Scientist: The target is the Chlamydia UPF0235 protein CPn_0497/CP_0257/CPj0497/CpB0517: MDDSWILEVKVTPKAKENKIVGFDGQALKVRVTEPPEKGKANDAVISLLAKALSLPKRDVTLIAGETSRKKKFLLPNRVQDIIFSLHIDV

The starting antibody Fv is: VH: EVQLVQSGAEVKKPGSSVKVSCKASGGIFRLSVISWVRQAPGQGLEWMGGIIVLIDRANYAQKFQGRVTITADESTSTAYMELSSLRSEDTAVYYCARKLLGPGPRDIVSWGQGTLVTVSS VL: NFMLTQPHSVSESPGKTVTISCTRSSGSIRRKYLYWYQQRPGSAPTTVIYRGNERPSGVPDRFSGSIDSSSNSASLTISGLKTEDEADYYCQSGKRGGVYMVFGGGTKLTVL

Backbone model:
Amino acid sequence: MDDSWILEVKVTPKAKENKIVGFDGQALKVRVTEPPEKGKANDAVISLLAKALSLPKRDVTLIAGETSRKKKFLLPNRVQDIIFSLHIDV
Amino acid sequence: EVQLVQSGAEVKKPGSSVKVSCKASGGIFRLSVISWVRQAPGQGLEWMGGIIVLIDRANYAQKFQGRVTITADESTSTAYMELSSLRSEDTAVYYCARKLLGPGPRDIVSWGQGTLVTVSS
Amino acid sequence: NFMLTQPHSVSESPGKTVTISCTRSSGSIRRKYLYWYQQRPGSAPTTVIYRGNERPSGVPDRFSGSIDSSSNSASLTISGLKTEDEADYYCQSGKRGGVYMVFGGGTKLTVL
């Protein structure tokens, strides 16, 4: 059964572009062009992650940090290895 | 099933720059990890650097830091390597090599056909 | 950081078995990041082993890879040698999630 896991995300709103930047410690850094107000940045992050991982938006669930730059998203296990591949050893 | 097609051979003068392209087909391009590797005549394989397309992050071998720039264009599924301040010892075949982020067979590395760059006065 | 050492050349007769070694100078050799490439004269490299012991589709099962932690080395074994196996062979190690590649010096295999 394809279960879920929690991804920590640090969001920069009102950026020049929508972009997955890479990990900063345990959190994946993400930039979005939308402002932070009224969930606009949250919706932009959901769309960005869904597109990057080839997921329907309903499979990207914001579960914590609705009003915070540090957010937690629930994601399907099938994309976990893709995200973990972004941890680069030096 | 994955193909990497590189731009054609180039002859360059010392002090100039070269930009080699690597067009990928097969797989999802934004999940590509693309490395650039060169091979001087009669020599082994030498890693120059590479890029993780999803996060647009390039890393370079210390030897080439400051002379090499690696980029990717998702709209054309093409990666580029530009080497500046060319010297005669930069004469080599330049390869791109690709794997994908993700589990299992995505770790298989595919190679482009190579691009001969000759630097001569 | 580390180097990978291969014998300069090996030779063996058709039908026999050859083993090519790849020894890591420092830090532990890690199966998941270990590759073997075959390069015939005038051609691009092709992957014959990935993740230390796995074969891409289309690579004959007479090619196999292994790791020996006690000697900190990897081995490529080619059984039932054919003349078409004559090539240069490179081991390569990377790091997690990375573009980073360290190549061995290469081994010229001659099939006599």
């Amino acid at each position: 059964m394809d279960d879920s896991w929690i991804l920590e995300v640090k969001v920069t709103p009102k950026a020049k572009e929508n972009k997955i930047v890479g990990f900063d410690g345990q959190a994946l850094k993400v930039r979005v062009t939308e402002p932070p107000e009224k969930g606009k940045a949250n919706d932009a992050v959901i769309s960005l992650l869904a597109k990057a991982l080839s997921l329907p938006k309903r499979d990207v669930t914001l579960i914590a940090g609705e009003t915070s730059r540090k957010k937690k998203f629930l994601l399907p296990n099938r994309v976990q290895d893709i995200i973990f591949s972004l941890h680069i050893d030096v | 099933e994955v193909q990497l097609v590189q731009s054609g051979a180039e002859v360059k003068k010392p002090g100039s720059s070269v930009k080699v392209s690597c067009k990928a087909s097969g797989g999802i391009f934004r999940l590509s990890v693309i490395s650039w590797v060169r091979q001087a005549p009669g020599q082994g394989l030498e890693w120059m650097g590479g890029i993780i397309v999803l996060i647009d992050r390039a890393n370079y071998a210390q030897k080439f830091q400051g002379r090499v720039t690696i980029t990717a264009d998702e709209s054309t599924s093409t990666a580029y390597m530009e080497l500046s301040s060319l010297r005669s010892e930069d004469t080599a075949v330049y390869y791109c090599a690709r794997k994908l982020l993700g589990p299992g067979p995505r770790d298989i590395v595919s190679w482009g056909q190579g691009t001969l760059v000759t630097v001569s006065s | 950081n580390f180097m990978l050492t291969q014998p300069h050349s090996v030779s063996e007769s058709p039908g026999k078995t050859v083993t090519i070694s790849c020894t890591r100078s420092s830090g532990s050799i890690r199966r998941k990041y270990l590759y073997w490439y075959q390069q015939r004269p005038g051609s691009a490299p092709t992957t014959v082993i990935y993740r230390g012991n796995e074969r891409p589709s289309g690579v004959p099962d007479r090619f196999s890879g292994s790791i020996d932690s006690s000697s900190n080395s990897a081995s490529l074994t080619i059984s039932g040698l054919k003349t078409e196996d004559e090539a240069d062979y490179y081991c390569q190690s990377g790091k997690r999630g990375g573009v980073y590649m360290v190549f061995g010096g290469g081994t010229k295999l001659t099939v006599l």

Where do they meet?

Colleague: Numbering sequentially along each chain, the heavy-chain loops cover target strand residues I20 and V21, the region from K51 to S54, the helix from D81 to L86, and I88. Light-chain CDR-L3 meets the target's tail at H87 and D89. Every structure and outcome here comes from computation, not from a laboratory measurement.

Scientist: Heavy-chain R57, in CDR-H2, hydrogen-bonds to the backbone of target V21 and leans on I88. What does R57K do?

Colleague: Predicted binding is about the same, so the starting design remains the parent. Lysine keeps the I88 contact without the hydrogen bond, suggesting that bond is dispensable.

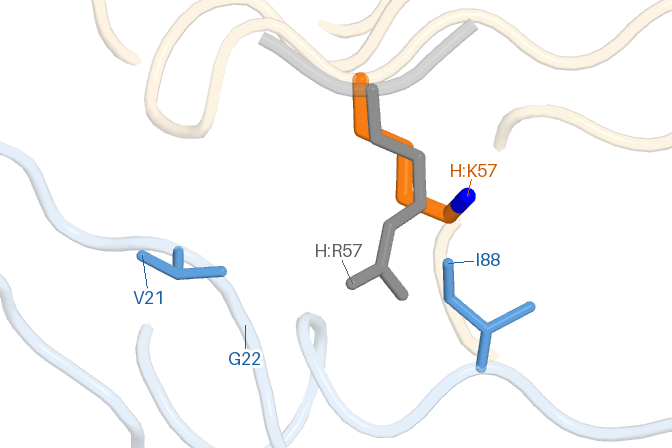
Heavy-chain R57K near target V21, G22 and I88, with the old side chain gray, the new one orange and target residues blue. Only one of the repeated predictions is pictured each time, with dashes for its possible hydrogen bonds; the description keeps to bonds found in a majority of the models.

Scientist: Heavy-chain I55, in the same loop, nestles against target I20, V21 and L86. What about I55Y?

Colleague: Predicted binding is far weaker, and I55 stays. The mutant has no reliable placement on the target, perhaps because the ring is too large for this hydrophobic patch.

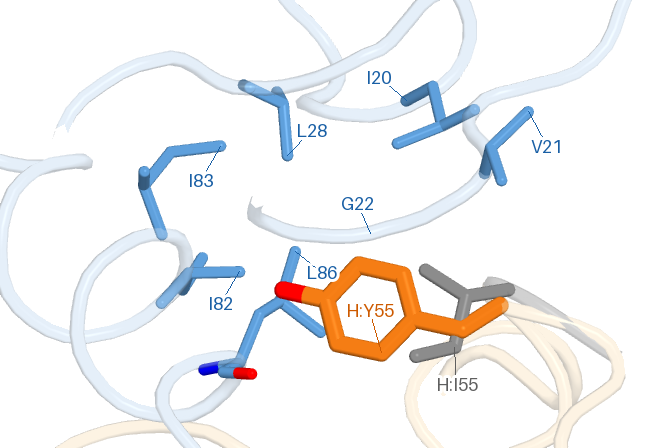
Heavy-chain I55Y laid onto the parent's pose, near target residues including I20, V21 and L86.

Scientist: Next door, heavy-chain D56 only grazes target K19. How does D56W fare?

Colleague: It weakens predicted binding and is dropped. The mutant's pose is uncertain, so blaming the added bulk or the lost negative charge near K19 is only a guess.

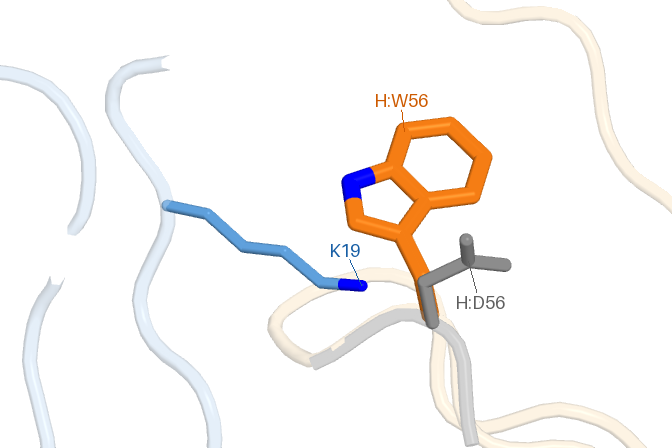
Heavy-chain D56W beside target K19.

Scientist: In CDR-H3, heavy-chain P103 rests against target D81. What happens with P103K?

Colleague: Predicted binding is far stronger, and this mutant becomes the parent. Lysine keeps the contact and adds a salt bridge to D81. Heavy-chain G102 and light-chain G97 gain backbone hydrogen bonds to target S85, and heavy-chain R106 reaches target I82, although heavy-chain I52 leaves target I88. Charge pairing probably helps, and removing proline's constraint may let the loop settle.

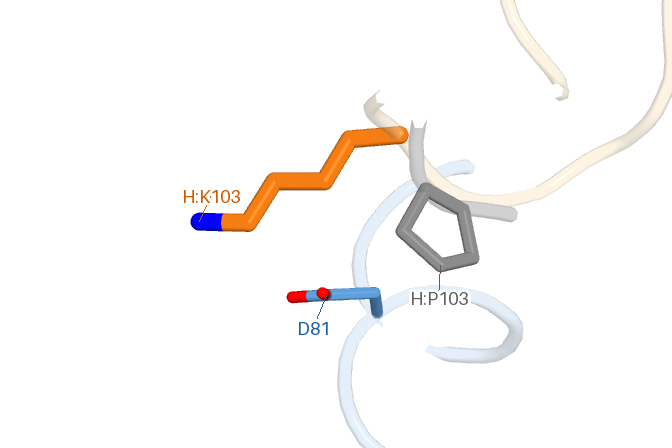
Heavy-chain P103K beside target D81.

Scientist: On this parent, what if heavy-chain I55, still against target I20, V21 and L86, takes the mutation I55R?

Colleague: That gives far weaker predicted binding, so the parent stands. No trustworthy pose emerges, but burying a charge among nonpolar side chains would likely be costly.

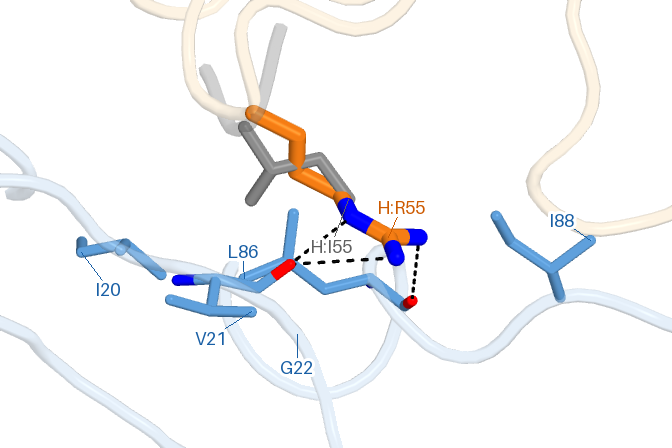
Heavy-chain I55R near target I20, V21, G22, L86 and I88.

Scientist: Heavy-chain R106, in CDR-H3, now touches target I82. And R106F?

Colleague: Binding is predicted to be weaker, and arginine stays. Phenylalanine finds no lasting contact, heavy-chain K103 loses its packing against target D81, and light-chain R96 loses its backbone hydrogen bond and salt bridge to target D89. Arginine may support the wider arrangement of the loops.

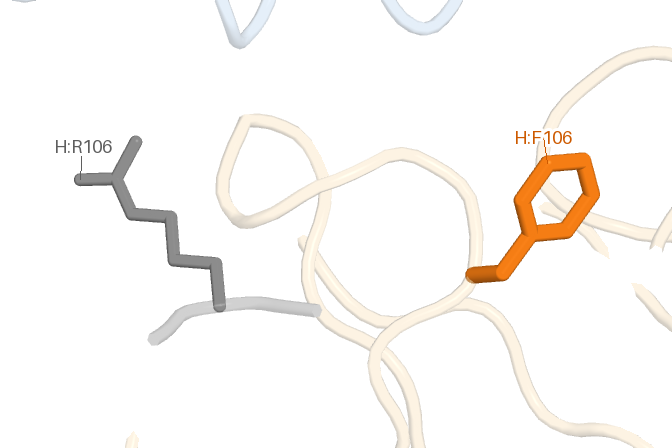
Heavy-chain R106F, with the parent laid onto the mutant's pose and no target residue close enough to draw.

Scientist: Heavy-chain R57 still hydrogen-bonds to the backbone of target V21. How about R57M?

Colleague: The parent is kept, because predicted binding is weaker. Methionine and heavy-chain I52 both contact target I88, while light-chain G97 loses backbone bonds to target S85 and H87. Lysine gives up the V21 bond harmlessly, so positive charge or polarity may be what matters, though the two mutants have different parents.

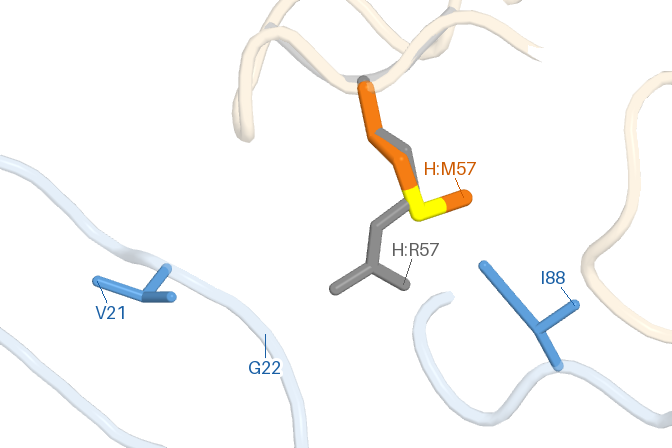
Heavy-chain R57M near target V21, G22 and I88.

Scientist: In CDR-H1, heavy-chain R30 lies against target A52 and hydrogen-bonds to S54 and the backbones of K51 and A52. What does R30H do?

Colleague: It strengthens predicted binding and is carried forward. Histidine keeps only the A52 packing and backbone bond. Elsewhere, heavy-chain I52 regains target I88, and light-chain K95 touches target D89 and bonds to the V90 backbone, while light-chain G97 loses its bonds to target S85 and H87. The shorter side chain may let the antibody sit better against the tail.

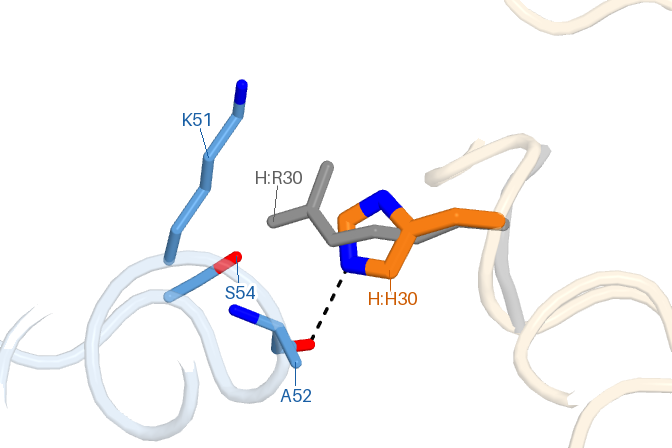
Heavy-chain R30H near target K51, A52 and S54.

Scientist: Heavy-chain K103 contacts target D81 and forms a salt bridge with it. What does reverting it, K103P, do here?

Colleague: Predicted binding becomes weaker, so lysine remains. Proline still touches D81, but the salt bridge goes, as do the contacts of heavy-chain L101, G102 and R106 with target L86, S85 and I82, respectively. This position seems to affect how the whole loop sits.

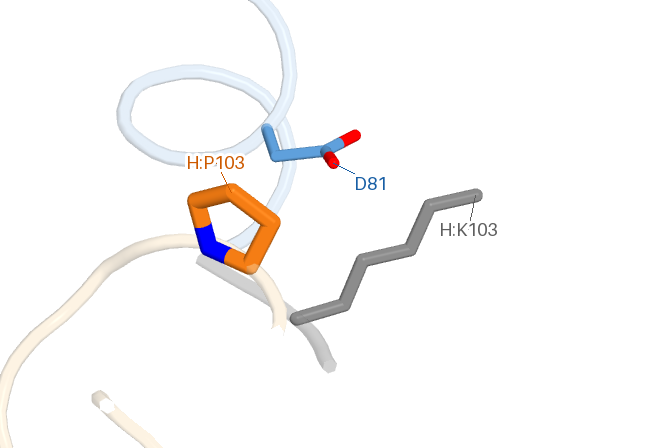
Heavy-chain K103P beside target D81.

Scientist: Its neighbour, heavy-chain G102, makes a backbone hydrogen bond to target S85. What about G102N?

Colleague: Far weaker predicted binding rules it out. Asparagine touches target I82, but the S85 bond disappears. Heavy-chain L101 also loses target S85 and L86, and heavy-chain K103 loses its packing against target D81. There is probably little room for a side chain so near the helix.

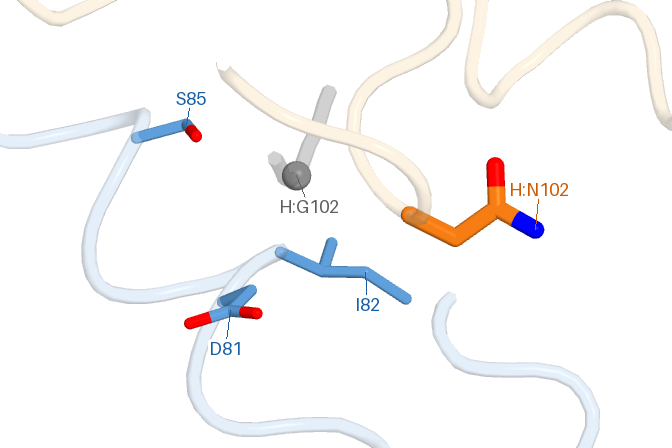
Heavy-chain G102N near target D81, I82 and S85.

Scientist: Heavy-chain N59, in CDR-H2, has no consistent contact with the target. How does N59Y compare?

Colleague: Predicted binding is stronger, making this the new parent. Tyrosine lies against target I88 and V90, while heavy-chain R57 gives up a contact with that isoleucine. The ring likely covers nonpolar surface that asparagine cannot reach.

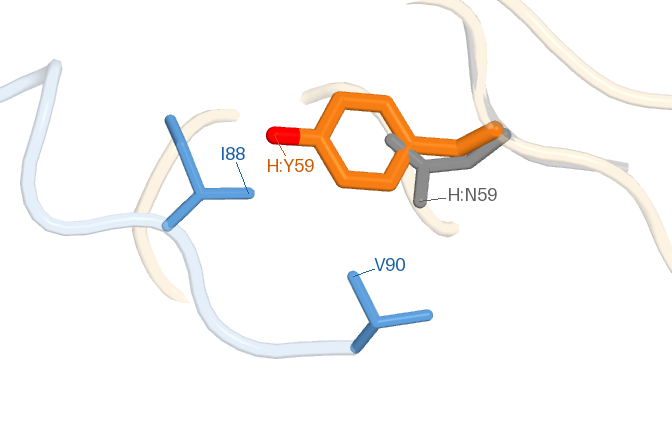
Heavy-chain N59Y near target I88 and V90.

Scientist: Heavy-chain L101, in CDR-H3, sits against target I82, S85 and L86. And L101F?

Colleague: The mutant is predicted to bind far more weakly, so leucine stays. Phenylalanine touches the same residues, but heavy-chain G102 and R106 lose target S85 and I82, and heavy-chain L54 shifts from target I20 to L86. The larger ring may wedge the loop away from the helix.

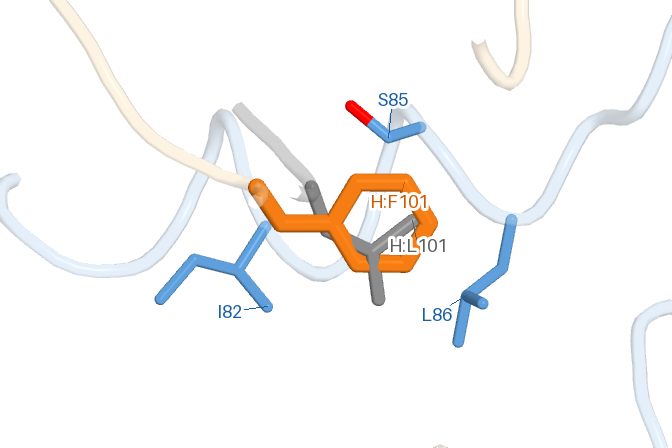
Heavy-chain L101F near target I82, S85 and L86.

Scientist: Light-chain R96, in CDR-L3, touches target F84, H87 and D89, with hydrogen bonds to the H87 and D89 backbones and a salt bridge to D89. What does R96N do?

Colleague: Predicted binding is essentially unchanged, and the parent stays. Asparagine lacks the salt bridge but bonds to the backbones of target F84, H87 and D89. Target D81 also gains a backbone hydrogen bond from heavy-chain K103 and a salt bridge from heavy-chain R106. These gains may offset the losses.

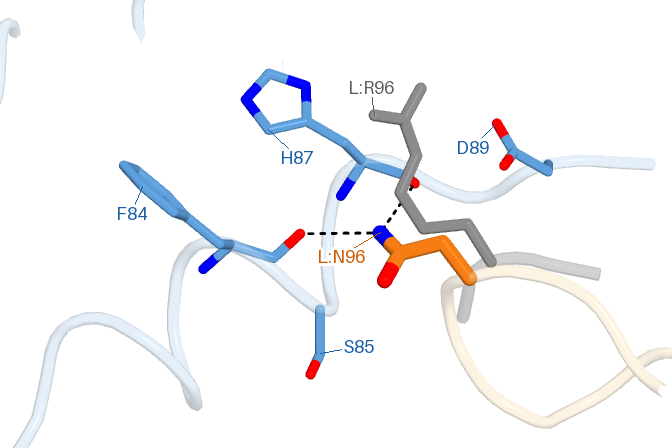
Light-chain R96N near target F84, S85, H87 and D89.

Scientist: What about heavy-chain I55V, where isoleucine meets target I20, V21 and L86?

Colleague: Predicted binding is far weaker, and the mutation is not kept. Valine touches the same residues, so the contacts don't explain the drop. It may fill the space less completely, which, alongside tyrosine and arginine, suggests a need for a close hydrophobic fit.

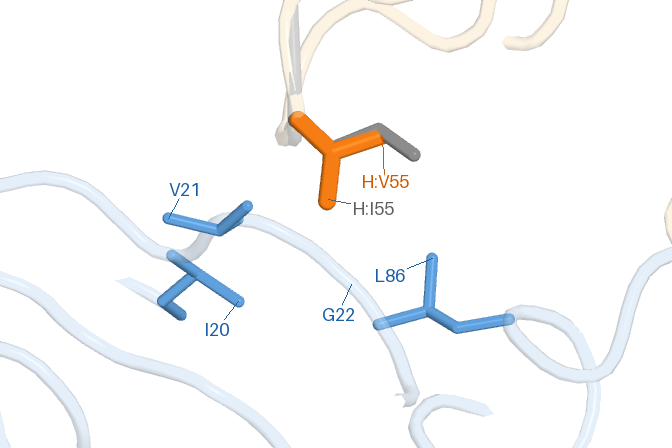
Heavy-chain I55V near target I20, V21, G22 and L86.

Scientist: Heavy-chain I52, also in CDR-H2, rests on target I88. What happens with I52K?

Colleague: Isoleucine is retained, since predicted binding is weaker. Lysine hydrogen-bonds to the backbones of target S85 and H87, and heavy-chain L54 and K103 gain contacts with target L86 and D81. However, heavy-chain Y59 loses target V90, and light-chain K95 loses its packing against target D89 and its bond to V90. The new bonds apparently cannot make up for the lost contacts along the tail.

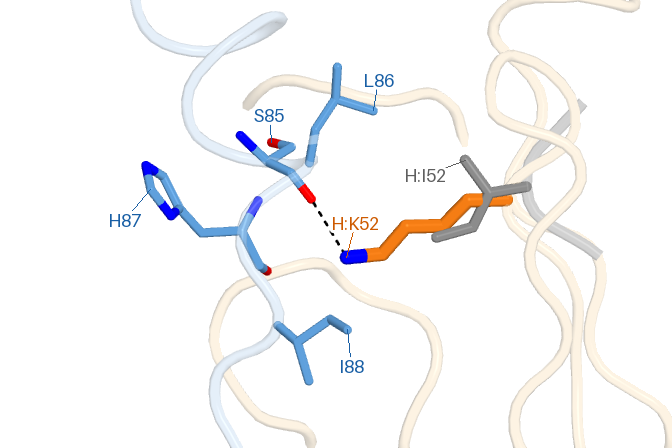
Heavy-chain I52K near target S85, L86, H87 and I88.

Scientist: Which design comes out best overall?

Colleague: The one carrying heavy-chain R30H, N59Y and P103K, with far stronger predicted binding than the start: VH: EVQLVQSGAEVKKPGSSVKVSCKASGGIFHLSVISWVRQAPGQGLEWMGGIIVLIDRAYYAQKFQGRVTITADESTSTAYMELSSLRSEDTAVYYCARKLLGKGPRDIVSWGQGTLVTVSS VL: NFMLTQPHSVSESPGKTVTISCTRSSGSIRRKYLYWYQQRPGSAPTTVIYRGNERPSGVPDRFSGSIDSSSNSASLTISGLKTEDEADYYCQSGKRGGVYMVFGGGTKLTVL

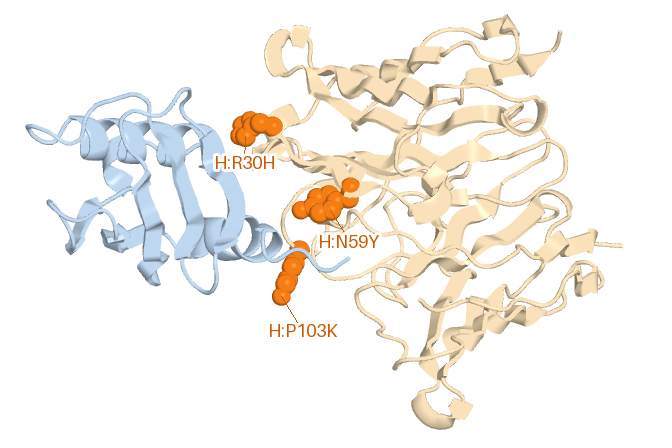
The whole final complex, with the target pale blue, the antibody pale orange and heavy-chain H30, Y59 and K103 as orange spheres.

Scientist: So what does this target want from a binder?

Colleague: The predictions favor closely fitted hydrophobic side chains: heavy-chain I55 against target I20, V21 and L86, heavy-chain L101 against target I82, S85 and L86, and heavy-chain I52 and Y59 on target I88, with the tyrosine extending to V90.

Around these, they favor heavy-chain lysine at 103 facing target D81, along with heavy-chain glycine at 102, arginine at 106, histidine over arginine at 30, and arginine or lysine at 57. Light-chain position 96 accepts arginine or asparagine, both of which bond to the backbone of the target's tail.

In the heavy chain, they argue against resizing or charging I55, adding bulk at 56, 101 or 102, putting lysine at 52, methionine at 57 or phenylalanine at 106, and restoring proline at 103.